Design review: a minibinder against ribosomal protein uS15

The binder covers a largely helical surface of small ribosomal subunit protein uS15 from Borreliella burgdorferi, where exposed leucine, isoleucine and valine side chains lie among lysines and arginines.

Target sequence: MIDKKQKQKIVSEFGKNESDTGSVGVQIALITGRIKYLTEHLKINKKDHSSKRGLLKLVGQRRSLLRYYQKKDLEAYRMLISKLGLRK

Starting design, 89 residues: SQERENMKGLTIEWLNTAIAILNLADIKEKQARKTLLGTLEDVRENGRGIVPKEKLEELVKKIRDAIKEKDAKKAKEAIRELIEELESQ

Folding the sequences together gives this model.
């Protein structure tokens, strides 16, 4: 689960400014954090079918946004992917 | 470089997500396979420049074929091979 401090760091790093919560880069970063959370959650709670459906939806949503961003601006896409790798 | 290490880490995370989907979703369902195949394509794109081209395509094909055969165990084994290859680079 992404806490407010982690969310603010994502907005600040990937947004146009610290309050930019709606940009494609911010959305992809937030979704990535949610995928990480659900993946770890499901290792323990393997029969949580609601979270399982949520994981599939989020992975599909992120892929769609990434393909859009890649076509719109390949260089920004490459920088986004690099920044996502920095979040451990 | 730091950028290359970051891309490697992200790629491995996506592969671990695929293993989680394989463990938790029914591979007989078309939506699960579509999600897995889309993720695998992202892995292929991100793995370029980290894993030698021939080896990357070999392992990606192995994973893709297992998903299309609806063989979750074979798919997971192939994914772990690619993770190991990424970690060795």
């Amino acid at each position: 689960m992404i806490d407010k401090k982690q969310k603010q760091k994502i907005v600040s790093e990937f947004g146009k400014n610290e309050s930019d919560t709606g940009s494609v880069g911010v959305q992809i970063a937030l979704i990535t954090g949610r995928i990480k959370y659900l993946t770890e959650h499901l290792k323990i709670n393997k029969k949580d079918h609601s979270s399982k459906r949520g994981l599939l939806k989020l992975v599909g949503q992120r892929r769609s946004l990434l393909r859009y961003y890649q076509k719109k601006d390949l260089e920004a896409y490459r920088m986004l992917i690099s920044k996502l790798g920095l979040r451990k | 470089s730091q950028e290359r290490e970051n891309m490697k880490g992200l790629t491995i995370e996506w592969l671990n997500t695929a293993i989680a989907i394989l463990n938790l979703a029914d591979i007989k369902e078309k939506q699960a396979r579509k999600t897995l195949l889309g993720t695998l394509e992202d892995v292929r794109e991100n793995g370029r420049g980290i894993v030698p081209k021939e080896k990357l395509e070999e392992l990606v094909k192995k994973i893709r074929d297992a998903i299309k055969e609806k063989d979750a165990k074979k798919a997971k084994e192939a994914i772990r091979e690619l993770i190991e290859e990424l970690e060795s680079q």

The binder's first helix runs from target Ile81, Leu84, Gly85 and Leu86, past Leu66, Arg62, Ile35 and Lys36, to Leu42, Lys52 and Leu56. Its second helix meets target Leu56, Val59 and Arg63. All structures and binding outcomes here are computed predictions, not measurements. Each mutant is compared with the parent, meaning the best design up to that point, and every change is in the binder.

1. Thr39Tyr puts an aromatic ring in the second helix, where the threonine only grazes target Val59 and Arg63. The predicted verdict is an impaired binder. The mutant cannot be placed reliably on the target, so its contacts are unknown, though the ring may be too bulky here.

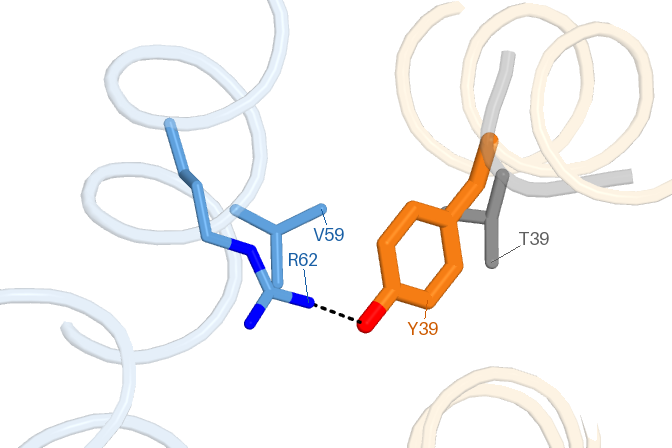
Thr39Tyr, with the old side chain in gray, the new one in orange, and target Val59 and Arg62 in blue. Only one of the repeated predictions is pictured each time, with dashes for its possible hydrogen bonds; the text counts only contacts that most of the models share.

2. Thr17Asn changes a first-helix residue that rests against target Ile35. In this mutant, predicted recognition of the target is poorer than in the parent. No dependable binding arrangement emerges. Asparagine lacks threonine's methyl group and probably makes a poorer neighbor for an isoleucine.

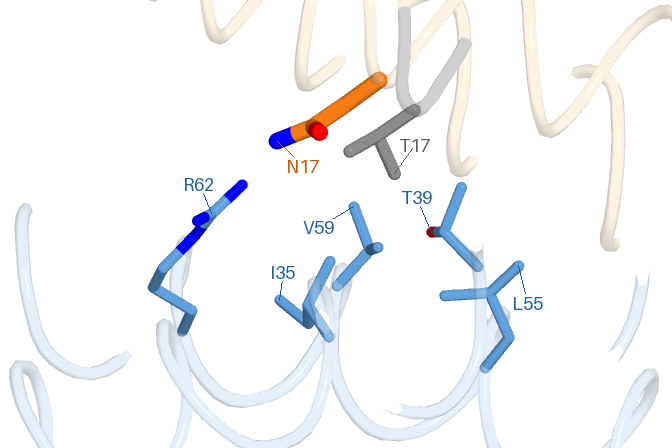
Thr17Asn with target Ile35, Thr39, Leu55, Val59 and Arg62.

3. Asn6Tyr enlarges a residue early in the first helix that lies against target Gly85 and Leu86. The binder bearing it is predicted to stick to the target worse than the parent. Its placement is uncertain, but a close approach to the target's backbone at the glycine may leave little room for a ring.

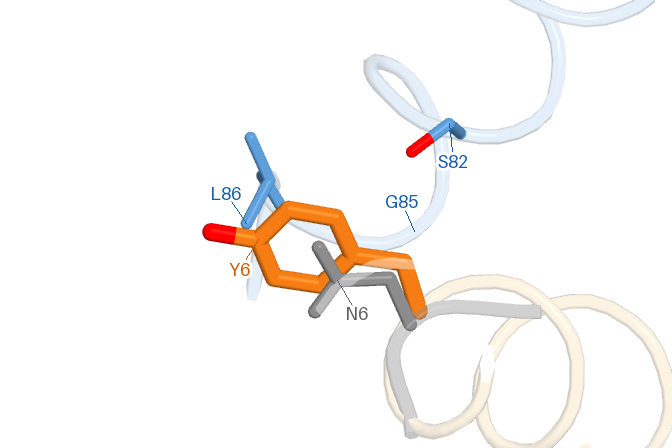
Asn6Tyr, overlaid on the parent's pose, with target Ser82, Gly85 and Leu86.

4. Glu3His removes a negative charge at the start of the first helix, where the glutamate brushes target Arg78 and Ser82. The computed binding outlook is neutral, and the parent stays. Histidine skims the same residues, which suggests that neither side chain contributes much.

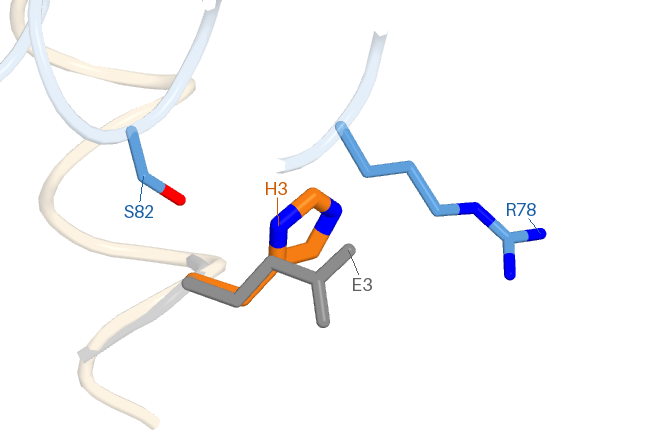
Glu3His with target Arg78 and Ser82, the parent overlaid on the mutant's pose.

5. Glu3Gln turns the same glutamate, in faint contact with target Arg78 and Ser82, into an amide. The predicted verdict is an equivalent binder, and the change is not kept. Glutamine settles against target Ser82 and binder Trp14 reaches target Ile81, but these contacts apparently add little.

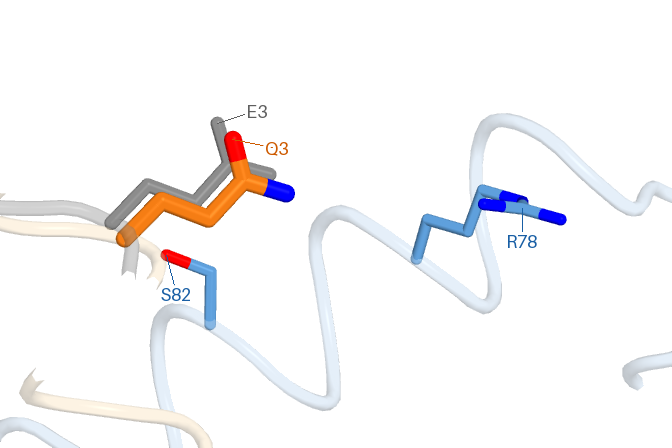
Glu3Gln beside target Arg78 and Ser82.

6. Glu3Arg reverses the charge of that glutamate at the fringe of target Arg78 and Ser82. Modelled recognition is about equal to that of the parent, which is retained. Arginine keeps only a glancing contact with target Ser82, and its charge can probably stay out in solvent.

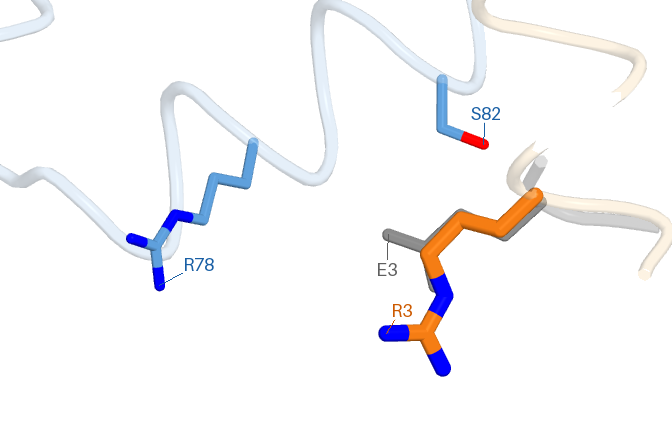
Glu3Arg beside target Arg78 and Ser82.

7. Thr35Trp replaces a second-helix threonine seated against target Leu56 and Val59. The binder bearing it is expected to stick far worse than the parent. There is no trustworthy model of the complex. Tryptophan is hydrophobic like this patch, so the likely trouble is its size, which could hold the helices apart.

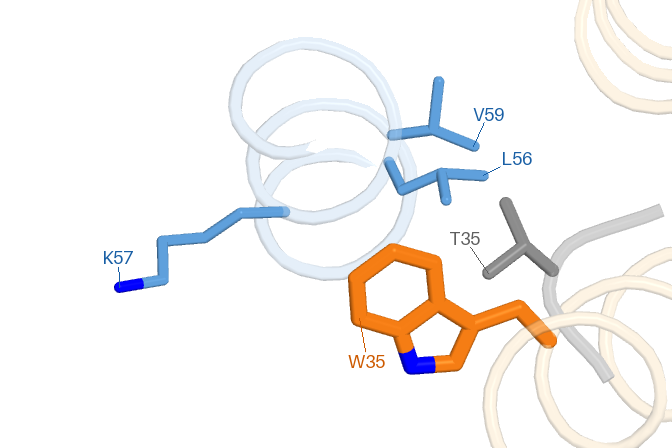
Thr35Trp with target Leu56, Lys57 and Val59.

8. Thr35Lys puts a long, charged side chain in the threonine's place on target Leu56 and Val59. The computed binding outlook is strongly negative. Again the binder finds no reliable placement. Taken with Thr35Trp, this suggests a site that needs a small residue, and positive charge on an already basic surface may add to the cost.

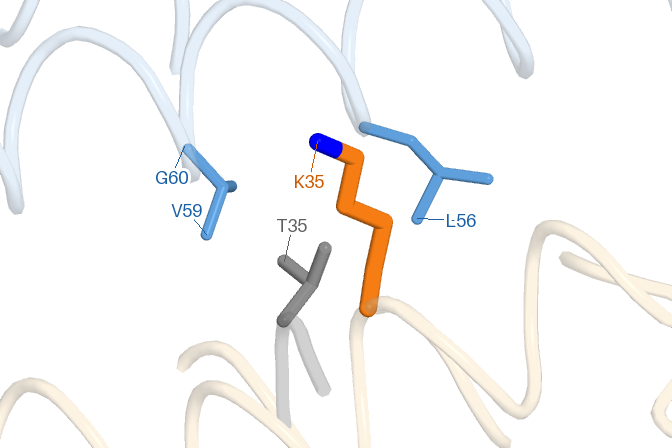
Thr35Lys with target Leu56, Val59 and Gly60.

9. Asn6Leu swaps the amide next to target Gly85 and Leu86 for a hydrocarbon of similar shape. The predicted verdict is an impaired binder. The complex is too uncertain for contacts to be read. Since leucine is only a little larger than asparagine, polarity probably matters here as well as size.

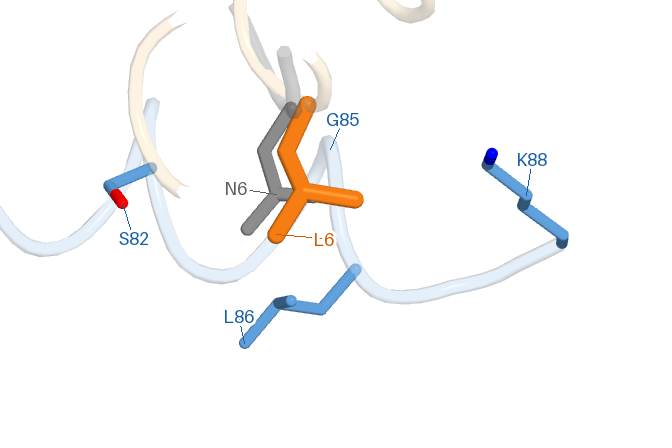
Asn6Leu, overlaid on the parent's pose, with target Ser82, Gly85, Leu86 and Lys88.

10. Ala25Ile enlarges a residue in the loop after the first helix, where the alanine scarcely reaches target Lys52 and Leu56. Predicted recognition is improved over the parent, and this mutant becomes the new parent. Isoleucine lies snugly against both residues, probably filling a gap beside the leucine and the hydrocarbon stem of the lysine.

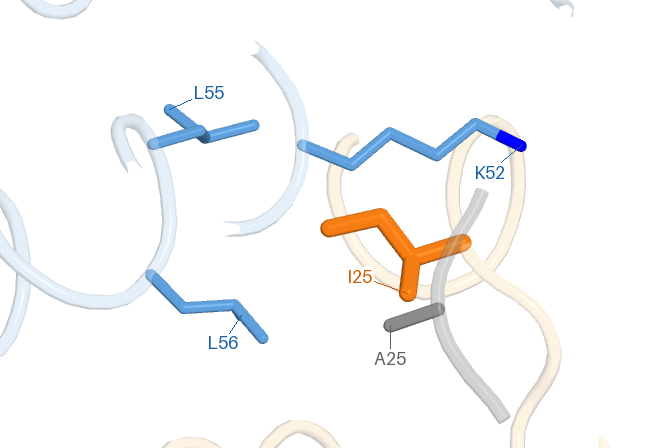
Ala25Ile with target Lys52, Leu55 and Leu56.

11. Glu3Lys reverses the charge of a glutamate that, in the new parent, forms a salt bridge with target Arg78. The binder bearing it is predicted to stick about as well as the parent, and is not carried forward. Lysine only grazes target Glu75 and Ser82, and binder Ala32 loses its contact with target Leu56. The salt bridge seems dispensable, as exposed ion pairs often are.

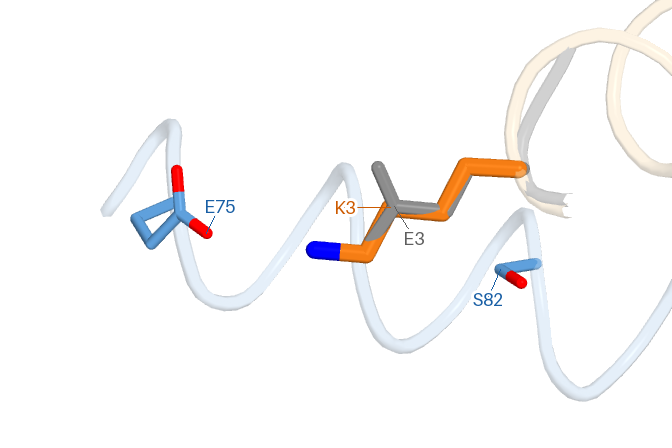
Glu3Lys with target Glu75 and Ser82, the parent overlaid on the mutant's pose.

12. Leu10Asn introduces a polar residue in the first helix, where the leucine leans on target Ile81 and Leu84. The computed binding outlook is neutral, so the parent keeps its leucine. Asparagine holds on to target Ile81 but gives up Leu84. The contacts do not explain why this loss is tolerated.

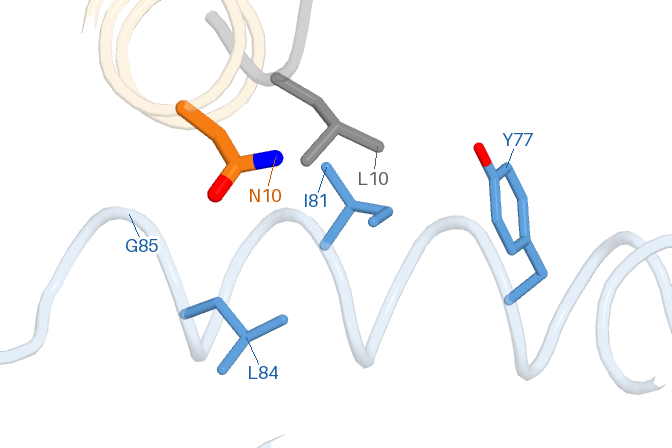
Leu10Asn with target Tyr77, Ile81, Leu84 and Gly85.

13. Asn6Met removes an amide that, in this parent, sits against target Ser82 and hydrogen-bonds to it. The predicted verdict is an impaired binder. Methionine makes only faint contact with the serine, and binder Ala32 comes away from target Leu56. Glu3Lys tolerates that second loss, so the missing hydrogen bond is the likelier cause.

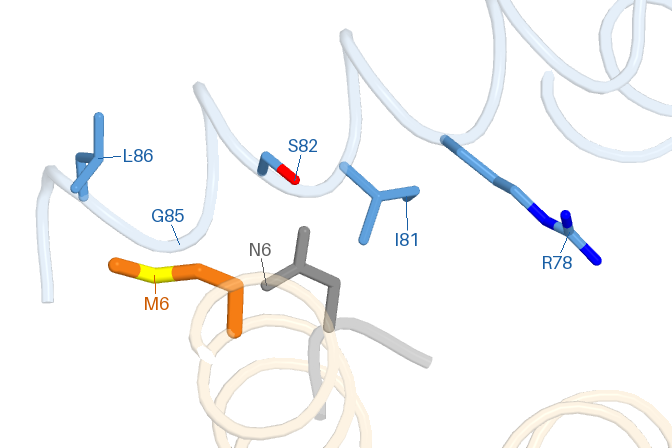
Asn6Met with target Arg78, Ile81, Ser82, Gly85 and Leu86.

14. Asn46Trp places a large ring late in the second helix, where the asparagine just brushes target Tyr77. Modelled recognition is improved over the parent, and the change is carried forward with Ala25Ile. Tryptophan lies against target Leu66 and Ile81 and hydrogen-bonds to Tyr77, while binder Trp14 regains contact with target Arg62. The indole probably suits this site because it covers hydrophobic surface beyond asparagine's reach while offering an NH to the tyrosine.

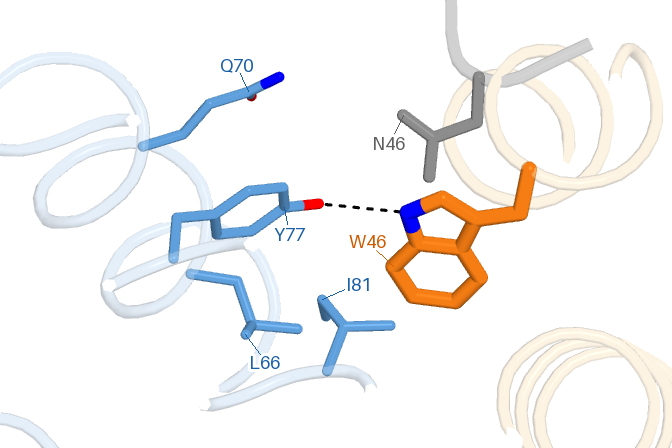
Asn46Trp with target Leu66, Gln70, Tyr77 and Ile81.

15. Met7Ile substitutes a branched side chain for a first-helix methionine that rests on target Ile81. The binder bearing it is predicted to stick better than the parent and takes its place. Isoleucine contacts both Ile81 and Ser82 of the target, and binder Glu45 gains a hydrogen bond to target Tyr77. A shorter, less flexible side chain may let this end of the binder seat more closely.

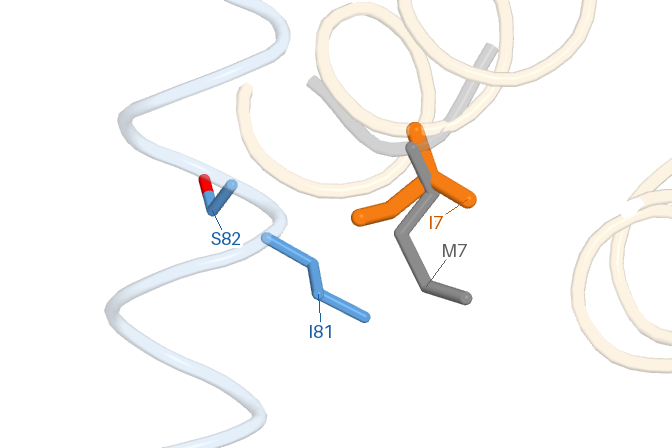
Met7Ile beside target Ile81 and Ser82.

16. Ala32Gly removes a second-helix methyl group that sits against target Leu56. The computed binding outlook is negative. Glycine hardly reaches the leucine, binder Leu24 loses target Thr39 and Lys43, and binder Ile25 loses target Lys52. Since Glu3Lys tolerates losing the Ala32 contact, the cost may come from glycine loosening the helix and the neighboring loop.

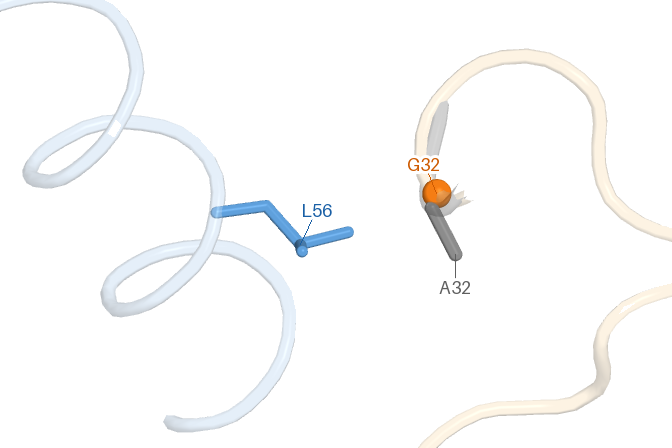
Ala32Gly beside target Leu56.

17. Trp46Asn restores the starting residue in place of the ring that covers target Leu66 and Ile81 and hydrogen-bonds to Tyr77. The predicted verdict is a severely impaired binder. Asparagine only skims target Tyr77 and Ile81. Binder Glu45 loses its bond to Tyr77 and binder Leu24 loses target Thr39 and Lys43, although binder Trp14 picks up Ile81. The ring at position 46 appears to steady the interface well beyond its own site.

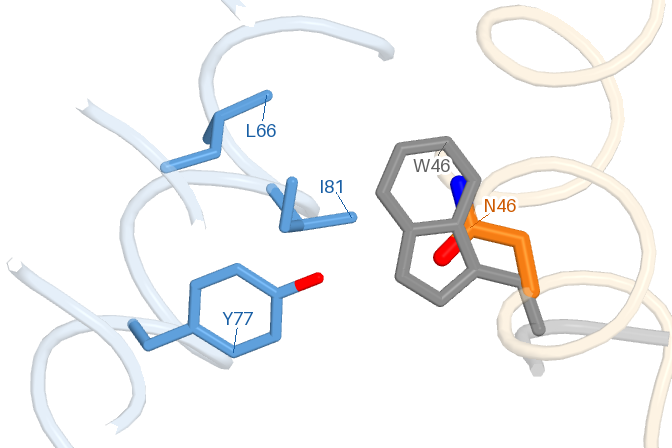
Trp46Asn with target Leu66, Tyr77 and Ile81.

18. Asn6Asp replaces an amide that now hydrogen-bonds to the side chain and backbone of target Ser82 and lies against Ser82, Gly85 and Leu86. Predicted recognition is poorer than in the parent. Aspartate keeps these contacts except for the backbone bond. It has no NH2 to donate to a carbonyl, which suggests that the amide itself matters, in keeping with the tyrosine, leucine and methionine mutants.

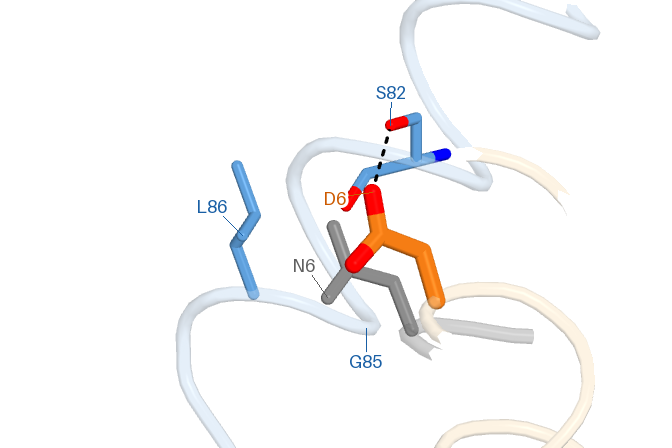
Asn6Asp with target Ser82, Gly85 and Leu86.

The best design of the series is Met7Ile + Ala25Ile + Asn46Trp. It is predicted to bind far better than the starting design, and its interface is modelled with confidence.

Final sequence: SQERENIKGLTIEWLNTAIAILNLIDIKEKQARKTLLGTLEDVREWGRGIVPKEKLEELVKKIRDAIKEKDAKKAKEAIRELIEELESQ

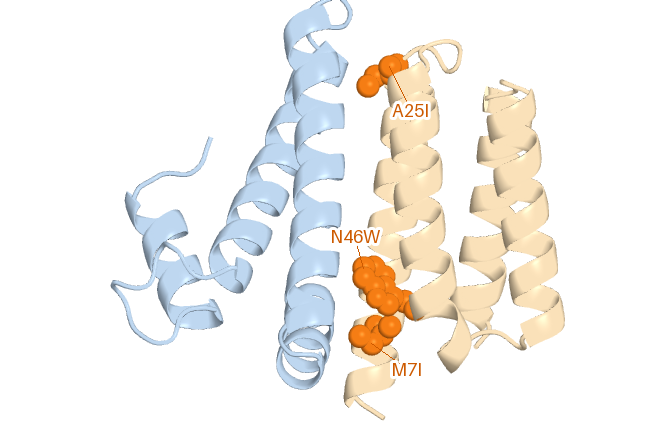
The final complex, with the target in pale blue, the binder in pale orange and the side chains that differ from the start as orange spheres.

The predictions favor a binder with well-fitted hydrophobic side chains at both ends of this surface. At one end, binder Trp46 covers target Leu66 and Ile81 and bonds to Tyr77, while binder Ile7 meets Ile81 and Ser82. Beside them, position 6 needs a short amide that can bond to target Ser82. At the other end, binder Ile25, Ala32 and Thr35 gather around target Leu56, with a larger branched residue preferred at 25, a methyl group at 32 and a compact side chain at 35.

The final model also sets binder Trp14 against target Arg62 and Leu66, binder Ile21 against Leu56, and binder Leu24 against Thr39, Leu42 and Lys43. Binder Glu13 and Asp42 form salt bridges with target Lys36 and Arg63 respectively, and binder Glu45 bonds to target Gln70 and Tyr77. No mutant tests these binder positions directly.

Position 3 accepts every replacement tried, and position 10 tolerates asparagine. The predictions weigh most heavily against tryptophan or lysine at 35 and against giving up the ring at 46. They also disfavor hydrophobic, aromatic or acidic replacements for Asn6, asparagine at 17, glycine at 32 and tyrosine at binder position 39.